User: The target is an RNA polymerase sigma factor 70 region 4 type 2 domain-containing protein from Lysobacter, possibly just one domain of it, and the binder is an antibody Fv.

Target: MDKERIWSEFVAALDSLPPTTRAVFLLHRLFDANFEDIERTTGVRMEACSRHLDVARRAMFDAAQRQSRASQDDSPQDPMR

Starting binder: VH: QVQLKQSDAELVKPGASVKISCKASGYDFTFGNMHWVKQKPEQGLDWIGYINPNSGGAKYNEKFKDKVTLTADKSSSTASMHLNSLTSEDSAVYFCKRTHQMTVYWGQGTTLTVSS VL: DILMTQSHKFMSTSVGDRVSITCKASQDVLNLVAWYQQKPGRSPKVLIYSAFLRQTGVPDRFTGSGSGTDFTLTISNVQSEDLTDYFCQQHDDPPQTFGVGTKLELK

A model of the two together, with the target as the first chain:
């Protein structure tokens, strides 16, 4: 089913993130937690949240692009990762 | 049960100020952000900004930065939006909204009419 | 600011049809798009969160799809109560911008 495939791809992209970065992304983008909430919940300092979100966004975008191309010849030549 | 109950419609004169409130219940008011949205009938929805009810910190859409001040009162679980120097362009329906457990709740809306 | 474009302000359909409402973001917003239904005089109601997560109580005939810049809300087996306004919104980066809406009308 397209729904189950889309959900699986989303979960796989989330799982590709470092655990801390994944937690910050989920809390902020999906649960609308503010940076104070994130620090209170995870111990990640507020001033680090923006960096985690930037890392997460780039990684999620790259995962989506790779899945869209249906490429198994994986050559991750992204110097930002 | 999450509820956002907004203050009643306002009829005000140009140049006045007004405060629109949004009382929250059914969840931890201090977790997450409270957002404000402006809707004019033929111009769609404009995001005004949000307030962090825990810290009192706010973020504004640049379009509204000089028009709007957002506040939150933890003791009453109420977020408020203050609009200053009202003109006819401020006539709209204003909504509070928030995300809770990956769903979105909206207040019922407060109609503001700015008329001579 | 991320511009959300709904290319059709109005769409005509019939009860029982399948209709797709599109929304395009001016930059990549991952899966972070919500879809709302709004009936006249009412506040918006969320149908789909994060492009594909159908909300509790929303009928199965509403489905969301897309990622990146191109997003679609599909209504299968359109019902008379579905003939109203639909908005997309990105919840990636502030300001959280909205599409101008698409009104679904009876053909």
């Amino acid at each position: 089913m397209d729904k189950e495939r889309i959900w699986s791809e989303f979960v796989a992209a989330l799982d590709s993130l470092p655990p801390t970065t994944r937690a910050v992304f989920l809390l902020h983008r999906l649960f609308d937690a503010n940076f104070e909430d994130i620090e209170r919940t995870t111990g990640v300092r507020m001033e680090a949240c923006s960096r985690h979100l930037d890392v997460a966004r780039r990684a999620m975008f790259d995962a989506a692009q790779r899945q869209s191309r249906a490429s198994q010849d994986d050559s991750p030549q992204d110097p930002m990762r | 049960q999450v509820q956002l109950k907004q203050s009643d419609a306002e009829l005000v004169k140009p140049g006045a100020s007004v405060k629109i409130s949004c009382k929250a219940s059914g969840y931890d008011f201090t977790f997450g952000n409270m957002h404000w949205v402006k809707q004019k009938p033929e111009q769609g929805l404009d995001w005004i900004g949000y307030i962090n009810p825990n810290s009192g910190g706010a973020k504004y859409n640049e379009k509204f930065k000089d028009k709007v001040t957002l506040t939150a009162d933890k003791s009453s679980s109420t977020a408020s939006m203050h609009l200053n120097s009202l003109t006819s362009e401020d006539s709209a329906v204003y909504f509070c909204k928030r995300t809770h457990q990956m769903t979105v709740y909206w207040g019922q809306g407060t109609t503001l009419t700015v008329s001579s | 600011d991320i511009l959300m474009t709904q290319s059709h302000k109005f769409m005509s359909t019939s009860v029982g049809d399948r209709v797709s409402i599109t929304c395009k973001a001016s930059q990549d917003v991952l899966n972070l798009v919500a879809w709302y239904q709004q009936k006249p005089g009412r506040s918006p109601k969320v149908l789909i969160y994060s492009a594909f997560l159908r909300q509790t109580g929303v009928p199965d005939r509403f489905t969301g799809s897309g990622s990146g810049t191109d997003f679609t809300l599909t209504i299968s087996n359109v019902q008379s109560e579905d003939l109203t306004d639909y908005f997309c919104q990105q919840h990636d980066d502030p300001p959280q911008t909205f599409g101008v809406g698409t009104k679904l009308e009876l053909k």

Where do they meet?

Reply: On a largely helical surface. The heavy chain faces the target's Phe31 and a polar stretch including Asp32, Asn34, Glu36 and Asp37. The light chain covers the target's hydrophobic Ile6, Trp7, Phe10, Met60 and Phe61, plus Arg29 and Arg57. Numbering is sequential along each chain, not by an antibody scheme.

All structures and binding effects here are computed predictions, not experimental findings. Each variant is compared with its parent, the best design so far.

User: What is the expected binding outcome of heavy Met102Gly + light Asn31Phe?

Reply: Probably improved binding, so this becomes the parent. In CDR-L1, light Phe31 keeps asparagine's contact with target Phe10 and adds Met60, plausibly a better match for that oily patch. In CDR-H3, glycine gives up methionine's packing on target Leu30 and Phe31, and heavy Gly32 and Asn33 lose hydrogen bonds. Neither edit can be credited alone.

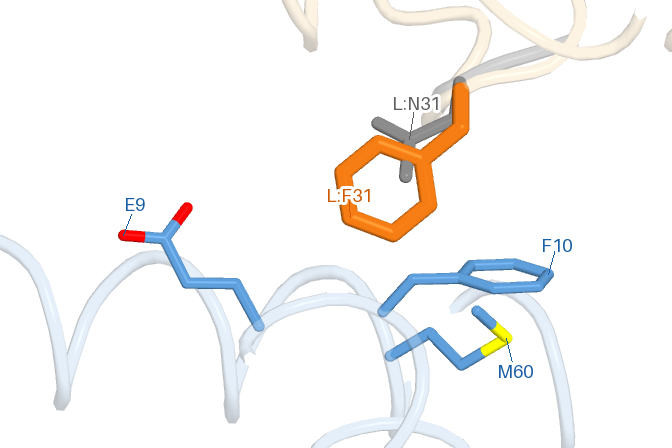
Light Asn31Phe beside target Glu9, Phe10 and Met60, with the old side chain gray, the new one orange and target residues blue. Each close-up shows one of several predicted models, with close polar atoms joined by dashes; the text counts only contacts that most of the models share.

User: For binding, is heavy Asn52Gly an upgrade or a downgrade?

Reply: A predicted upgrade, and it is carried forward. This CDR-H2 position loses its hydrogen bond to target Asn34, but CDR-H1 gains: heavy Thr30's backbone bonds to target Arg40, heavy Phe31 packs against target Thr41, and heavy Asn33 regains its backbone bond with target Asp32. Removing the side chain may let the neighboring loop settle closer.

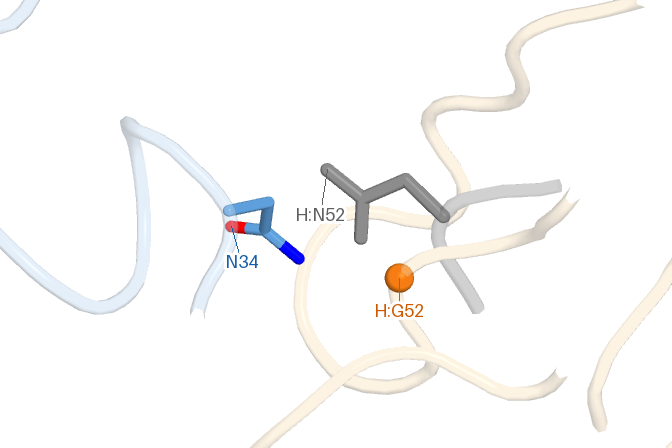
Heavy Asn52Gly beside target Asn34.

User: True or false: heavy Gly32Thr + light Leu32Phe + light Arg54Lys strengthens binding.

Reply: False; predicted binding gets much weaker. Heavy Thr32 rests against target Asp32 but loses glycine's backbone bond to Asp37, perhaps because a branched residue fits poorly there. Light Phe32 meets target Phe25 and Arg29 as leucine does, while light Lys54 in CDR-L2 has no lasting contact. Light Tyr49 and His91 also lose bonds to the target's backbone.

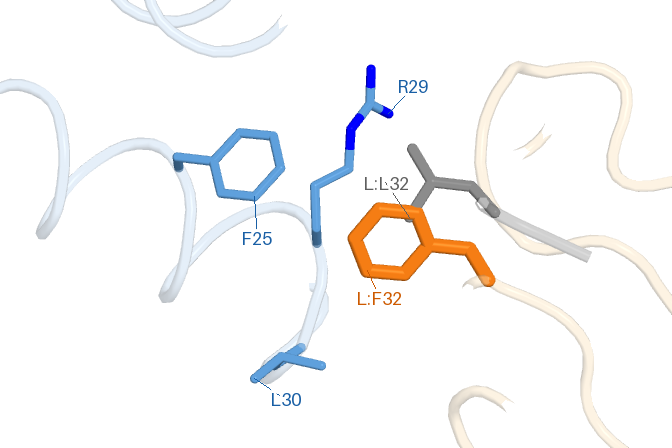
Light Leu32Phe beside target Phe25, Arg29 and Leu30.

User: With light Phe31Tyr + light Tyr49Gln + light Arg54Tyr, would the complex be more or less stable?

Reply: About equally stable in the model, so the parent stays. Light Tyr31 keeps target Phe10 but trades Phe25 and Met60 for Ile6. At framework position 49, glutamine gives up tyrosine's packing and hydrogen bond with target Leu30. Light Tyr54 packs against target Lys3, which arginine only grazes. Gains and losses may cancel.

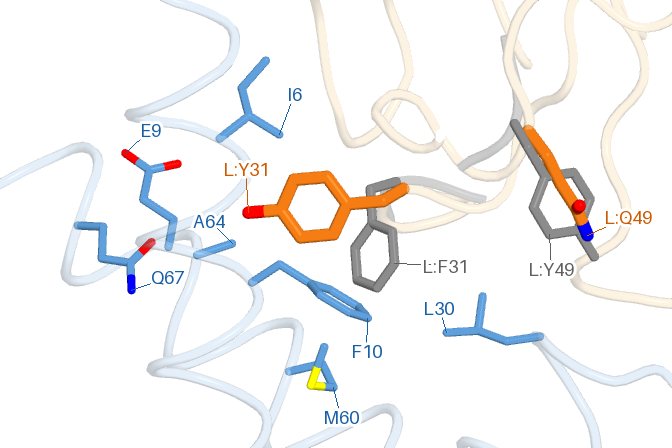
Light Phe31Tyr and Tyr49Gln among target residues including Ile6, Phe10, Leu30 and Met60.

User: Tell me plainly whether heavy Asn33Ser + light Tyr49Gln helps or harms binding.

Reply: It is predicted to harm it badly. Heavy Asn33 bonds to target Asp32 through both backbone and side chain, and also to Asn34; the shorter serine keeps only Asn34. Light Gln49 again loses its hold on target Leu30. That edit appears in the previous, neutral variant, so I suspect the serine more. New CDR-H2 contacts with target Glu36 don't compensate.

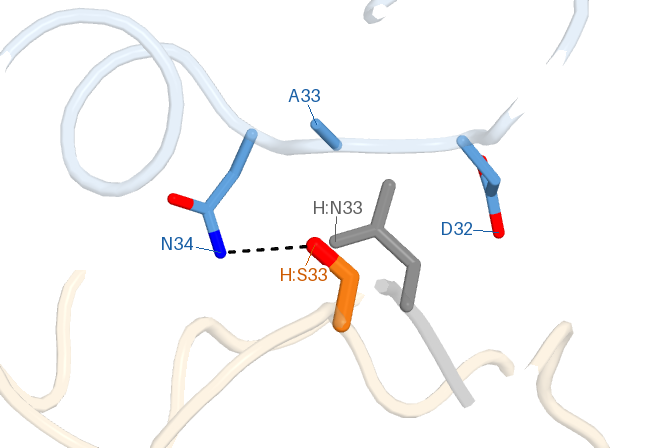
Heavy Asn33Ser beside target Asp32, Ala33 and Asn34.

User: Does heavy Gly32Ser + light Phe31Tyr + light Arg54Lys lose or gain affinity relative to the parent?

Reply: It loses a great deal of predicted affinity. Like threonine, heavy Ser32 drops the backbone bond to target Asp37, and neighboring residues lose target Arg40 and Thr41. Light Tyr31 keeps only target Phe10, and light Lys54 finds no steady partner. Heavy 32 may need glycine, although both variants replacing it also carry light Arg54Lys.

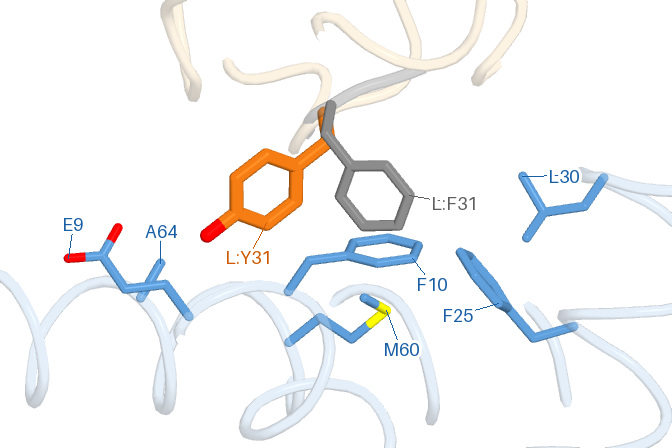
Light Phe31Tyr among target residues including Phe10, Phe25 and Met60.

User: What should I expect from light Phe31Tyr + light Leu32Val + light Ser50Lys?

Reply: Probably much diminished binding. The model cannot place this binder reliably, so there are no new contacts to interpret. In the parent, light Phe31 and Leu32 together cover target Phe10, Phe25, Arg29 and Met60, and light Ser50 in CDR-L2 skims target Leu30. A lysine near hydrophobic residues and an arginine could be unwelcome, but that is conjecture.

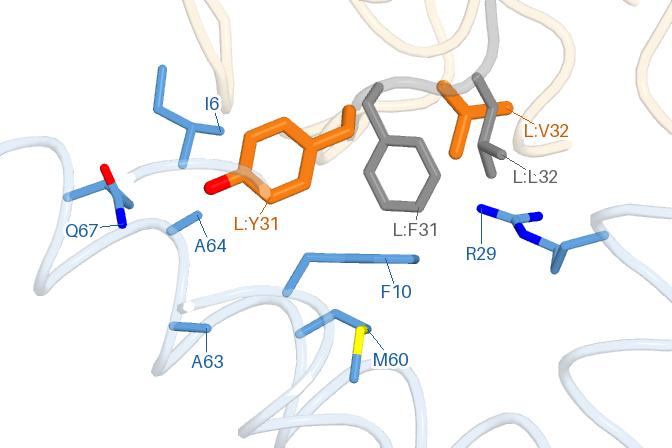
Light Phe31Tyr and Leu32Val with target residues including Phe10, Arg29 and Met60.

User: Is light Leu53Phe an upgrade or a downgrade?

Reply: Neither; the prediction is a sideways move. Both side chains lie against target Trp7 from CDR-L2. Light Phe31 also reaches target Trp7 and light Phe52 reaches target Lys3, without clear benefit. A ring seems to offer little beyond leucine here.

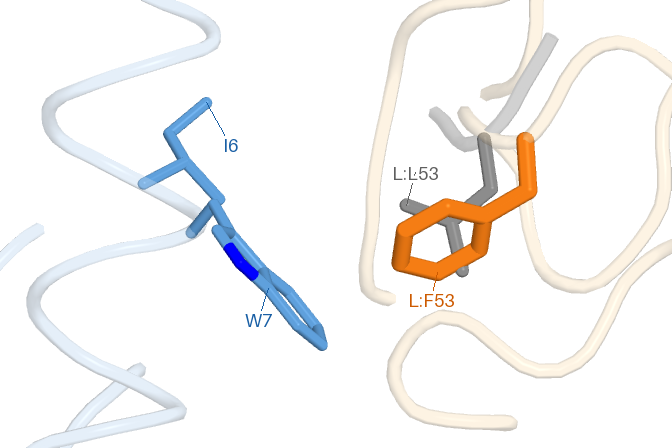
Light Leu53Phe beside target Ile6 and Trp7.

User: True or false: heavy Gly52Ser + light Phe52Trp strengthens binding.

Reply: False; modelled binding is far weaker. Serine restores a hydrogen bond to target Asn34, but heavy Phe31 loses target Thr41 and heavy Asn33 loses its backbone bond with target Asp32. Both contacts arrive with glycine at heavy 52, suggesting that room matters more than the Asn34 bond. Light Trp52 packs on target Ile6 like phenylalanine, though its bulk may also cost something.

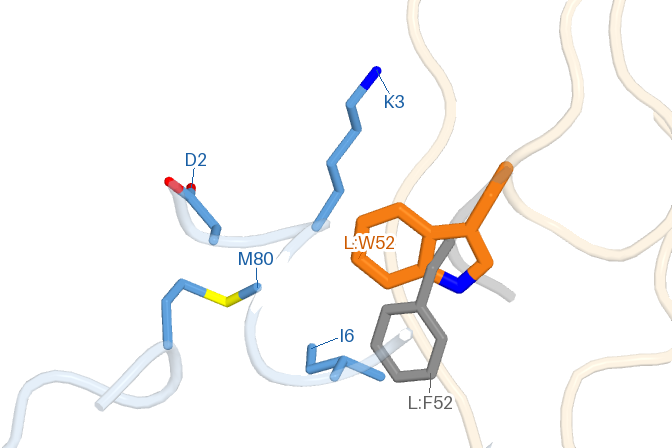
Light Phe52Trp beside target Asp2, Lys3, Ile6 and Met80.

User: Would light Tyr49Phe + light Asp93Glu make the complex more or less stable?

Reply: About equally stable, as computed. Light Phe49 still packs against target Leu30 but has no hydroxyl to bond with its backbone. In CDR-L3, the longer light Glu93 forms salt bridges with target Arg29 and Arg57, where aspartate only brushes Arg29. These may offset the lost bond, or add little because water competes for them.

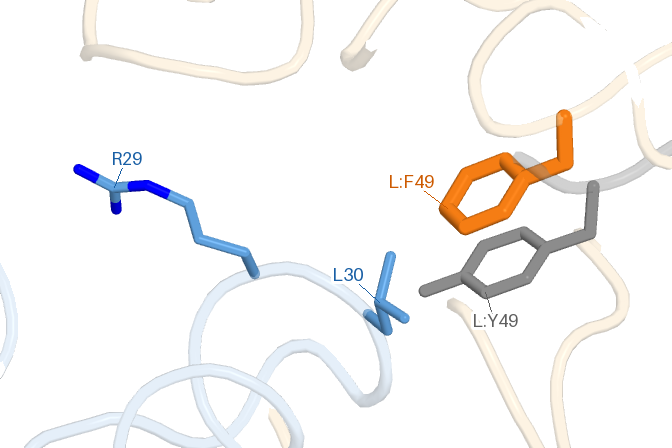
Light Tyr49Phe beside target Arg29 and Leu30.

User: Does light Ser50Phe help or harm binding?

Reply: Neither, really, in the prediction. Serine scarcely meets target Leu30, whereas the ring packs against Phe10, Phe25, Arg29 and Leu30. However, light Tyr49 loses its bond to target Leu30's backbone, and light His91 bonds differently to target Arg29. The extra packing may be paid for by disturbing neighbors.

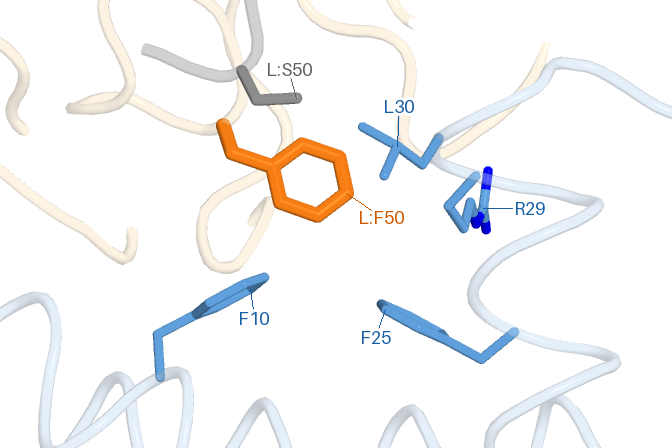
Light Ser50Phe among target Phe10, Phe25, Arg29 and Leu30.

User: Does heavy Gln101Leu lose or gain affinity?

Reply: It loses predicted affinity. This CDR-H3 glutamine has only glancing contact with target Phe31, and leucine has no consistent contact. So small a difference doesn't explain the result.

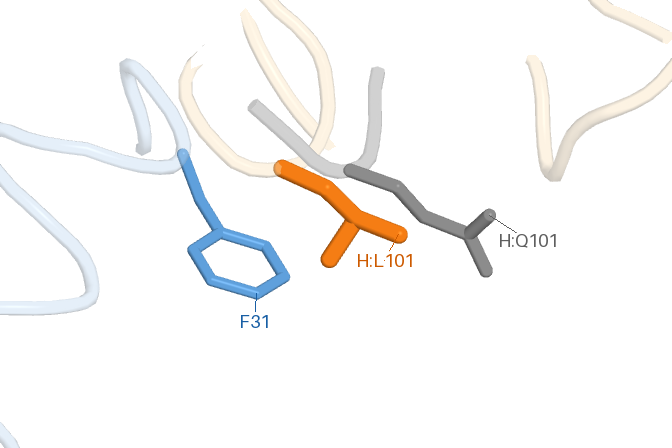
Heavy Gln101Leu beside target Phe31.

User: What is the expected outcome of heavy Phe31Met + heavy Gly52Asn + heavy Ser55Glu?

Reply: Probably far poorer binding, with no dependable binding geometry. The variant removes the ring lying against target Ala33, Asp37 and Thr41, and restores the less favored asparagine at heavy 52. It also puts glutamate where CDR-H2's serine touches target Glu36, inviting repulsion. Any of these could contribute.

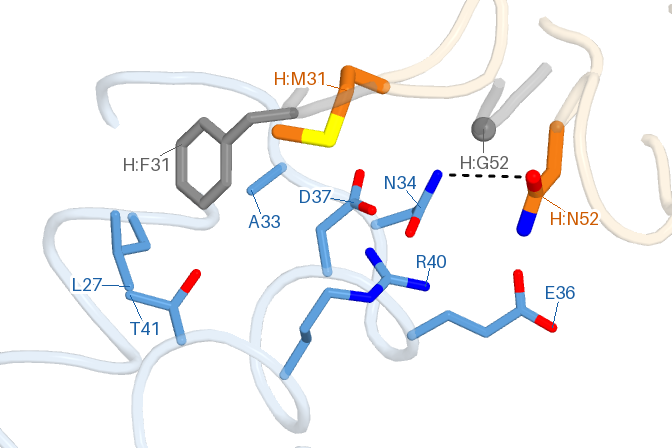
Heavy Phe31Met and Gly52Asn with target residues including Ala33, Asn34, Asp37 and Thr41.

User: Is heavy Phe31Leu + light Phe52Ala an upgrade or a downgrade?

Reply: A large predicted downgrade. Heavy Leu31 holds none of the ring's contacts, and hydrogen bonds to target Leu30, Glu36 and Arg40 disappear elsewhere. Light Ala52 still touches target Ile6. That points toward heavy 31, where hydrophobicity alone seems insufficient, though the edit isn't isolated.

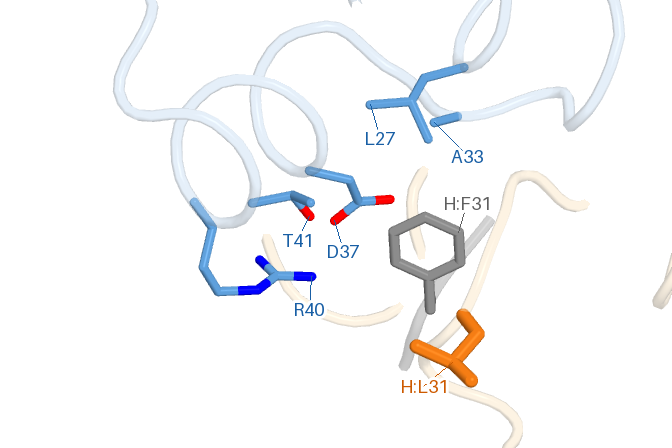
Heavy Phe31Leu among target Leu27, Ala33, Asp37, Arg40 and Thr41.

User: True or false: light Leu30Ile + light Leu32Ser + light Leu53Gly strengthens binding.

Reply: True, predicted binding improves, making this the parent. Light Ile30 keeps target Arg57 and Met60 and trades Phe25 for Phe61. Light Ser32 hydrogen-bonds to target Arg29 instead of packing against it, and light Gly53 releases target Trp7.

The binder also shifts. Heavy Phe31 adds target Leu27 and Phe31, and heavy Arg98 bonds to target Phe31's backbone, while heavy Asn33 and light Tyr49 lose some contacts. Smaller side chains may permit a better overall seating, but the credit belongs to the set.

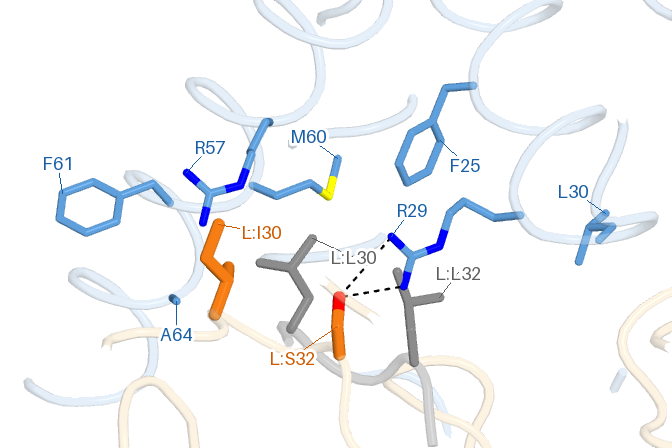
Light Leu30Ile and Leu32Ser among target residues including Phe25, Arg29, Arg57, Met60 and Phe61.

User: With heavy Phe31Trp + heavy Ser55His, is the complex more or less stable?

Reply: Much less stable in the model. Tryptophan keeps most of the ring's packing and hydrogen-bonds to target Thr41, while histidine touches target Glu36 as serine does. Yet the binder moves: heavy Asn33 loses its backbone bond with target Asp32, and heavy Arg98 and His100 lose target Phe31. The added bulk may push these anchors away.

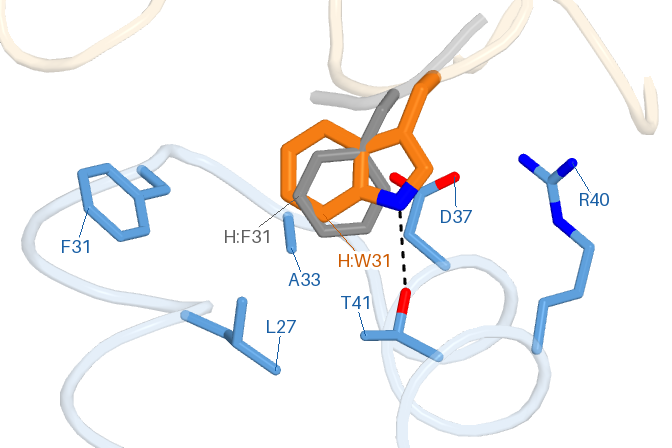
Heavy Phe31Trp among target residues including Leu27, Phe31, Asp37 and Thr41.

User: Plainly, does heavy Thr30Glu + light Arg54Tyr help or harm binding?

Reply: It harms predicted binding. Heavy Glu30 keeps the backbone bond to target Arg40 without adding a salt bridge. Light Tyr54 removes a like-charge pairing with target Arg5 but also the packing there, and only grazes target Met1. As the binder shifts, heavy Phe31 loses target Thr41 and light His91 loses its bond to target Arg29, which may outweigh any electrostatic relief.

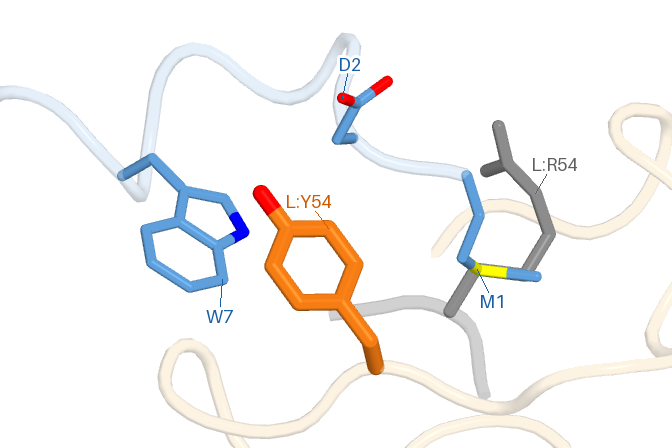
Light Arg54Tyr near target Met1, Asp2 and Trp7, with the old binder laid onto the new pose.

User: Does heavy Phe31Pro + heavy Ser55Gly + light Ser32Asn lose or gain affinity?

Reply: It loses heavily in predicted affinity. Proline abandons the ring's broad packing and, as the binder shifts, the flanking heavy Thr30 and Gly32 lose backbone bonds to target Arg40 and Asp37. Heavy Gly55 leaves target Glu36, while light Asn32 keeps the bond to target Arg29. A distorted CDR-H1 is the likeliest explanation.

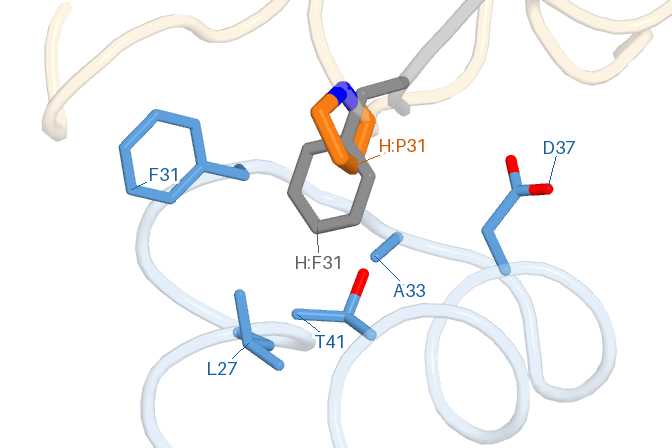
Heavy Phe31Pro among target Leu27, Phe31, Ala33, Asp37 and Thr41.

User: Which design is best overall?

Reply: The one carrying heavy Asn52Gly + heavy Met102Gly + light Leu30Ile + light Asn31Phe + light Leu32Ser + light Leu53Gly. Its interface is confidently modelled, and its predicted binding is far better than the starting binder's.

Final binder: VH: QVQLKQSDAELVKPGASVKISCKASGYDFTFGNMHWVKQKPEQGLDWIGYIGPNSGGAKYNEKFKDKVTLTADKSSSTASMHLNSLTSEDSAVYFCKRTHQGTVYWGQGTTLTVSS VL: DILMTQSHKFMSTSVGDRVSITCKASQDVIFSVAWYQQKPGRSPKVLIYSAFGRQTGVPDRFTGSGSGTDFTLTISNVQSEDLTDYFCQQHDDPPQTFGVGTKLELK

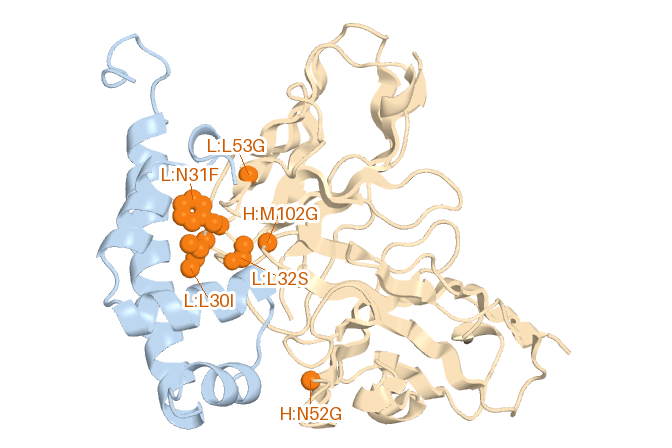
The whole final complex, target pale blue and binder pale orange, with side chains that differ from the start as orange spheres.

User: What does this target want from a binder?

Reply: On the heavy chain, the predictions favor phenylalanine at 31, against target Leu27, Phe31, Ala33, Asp37 and Thr41. Every variant replacing it fares far worse, though always alongside other edits. They also favor Gly32 and Asn33 for bonds to target Asp37, Asp32 and Asn34, and glycine at 52, apparently for room. Heavy Gln101 and Gly102 finish with backbone bonds to target Leu30.

On the light chain, they favor hydrophobic Ile30, Phe31 and Phe52 over the target's Trp7, Phe10, Met60 and Phe61 surface, and small residues at 32 and 53 as part of that combination. Light Ser32 and His91 supply polar partners for target Arg29, and light Asp92 pairs with target Arg57.

They argue against crowding heavy 31, 32 or 52, shortening heavy Asn33, or putting leucine at heavy 101. Extra rings at light 50 or 53 bring no clear predicted gain, and a new contact seems worth little if it displaces the backbone bonds around it.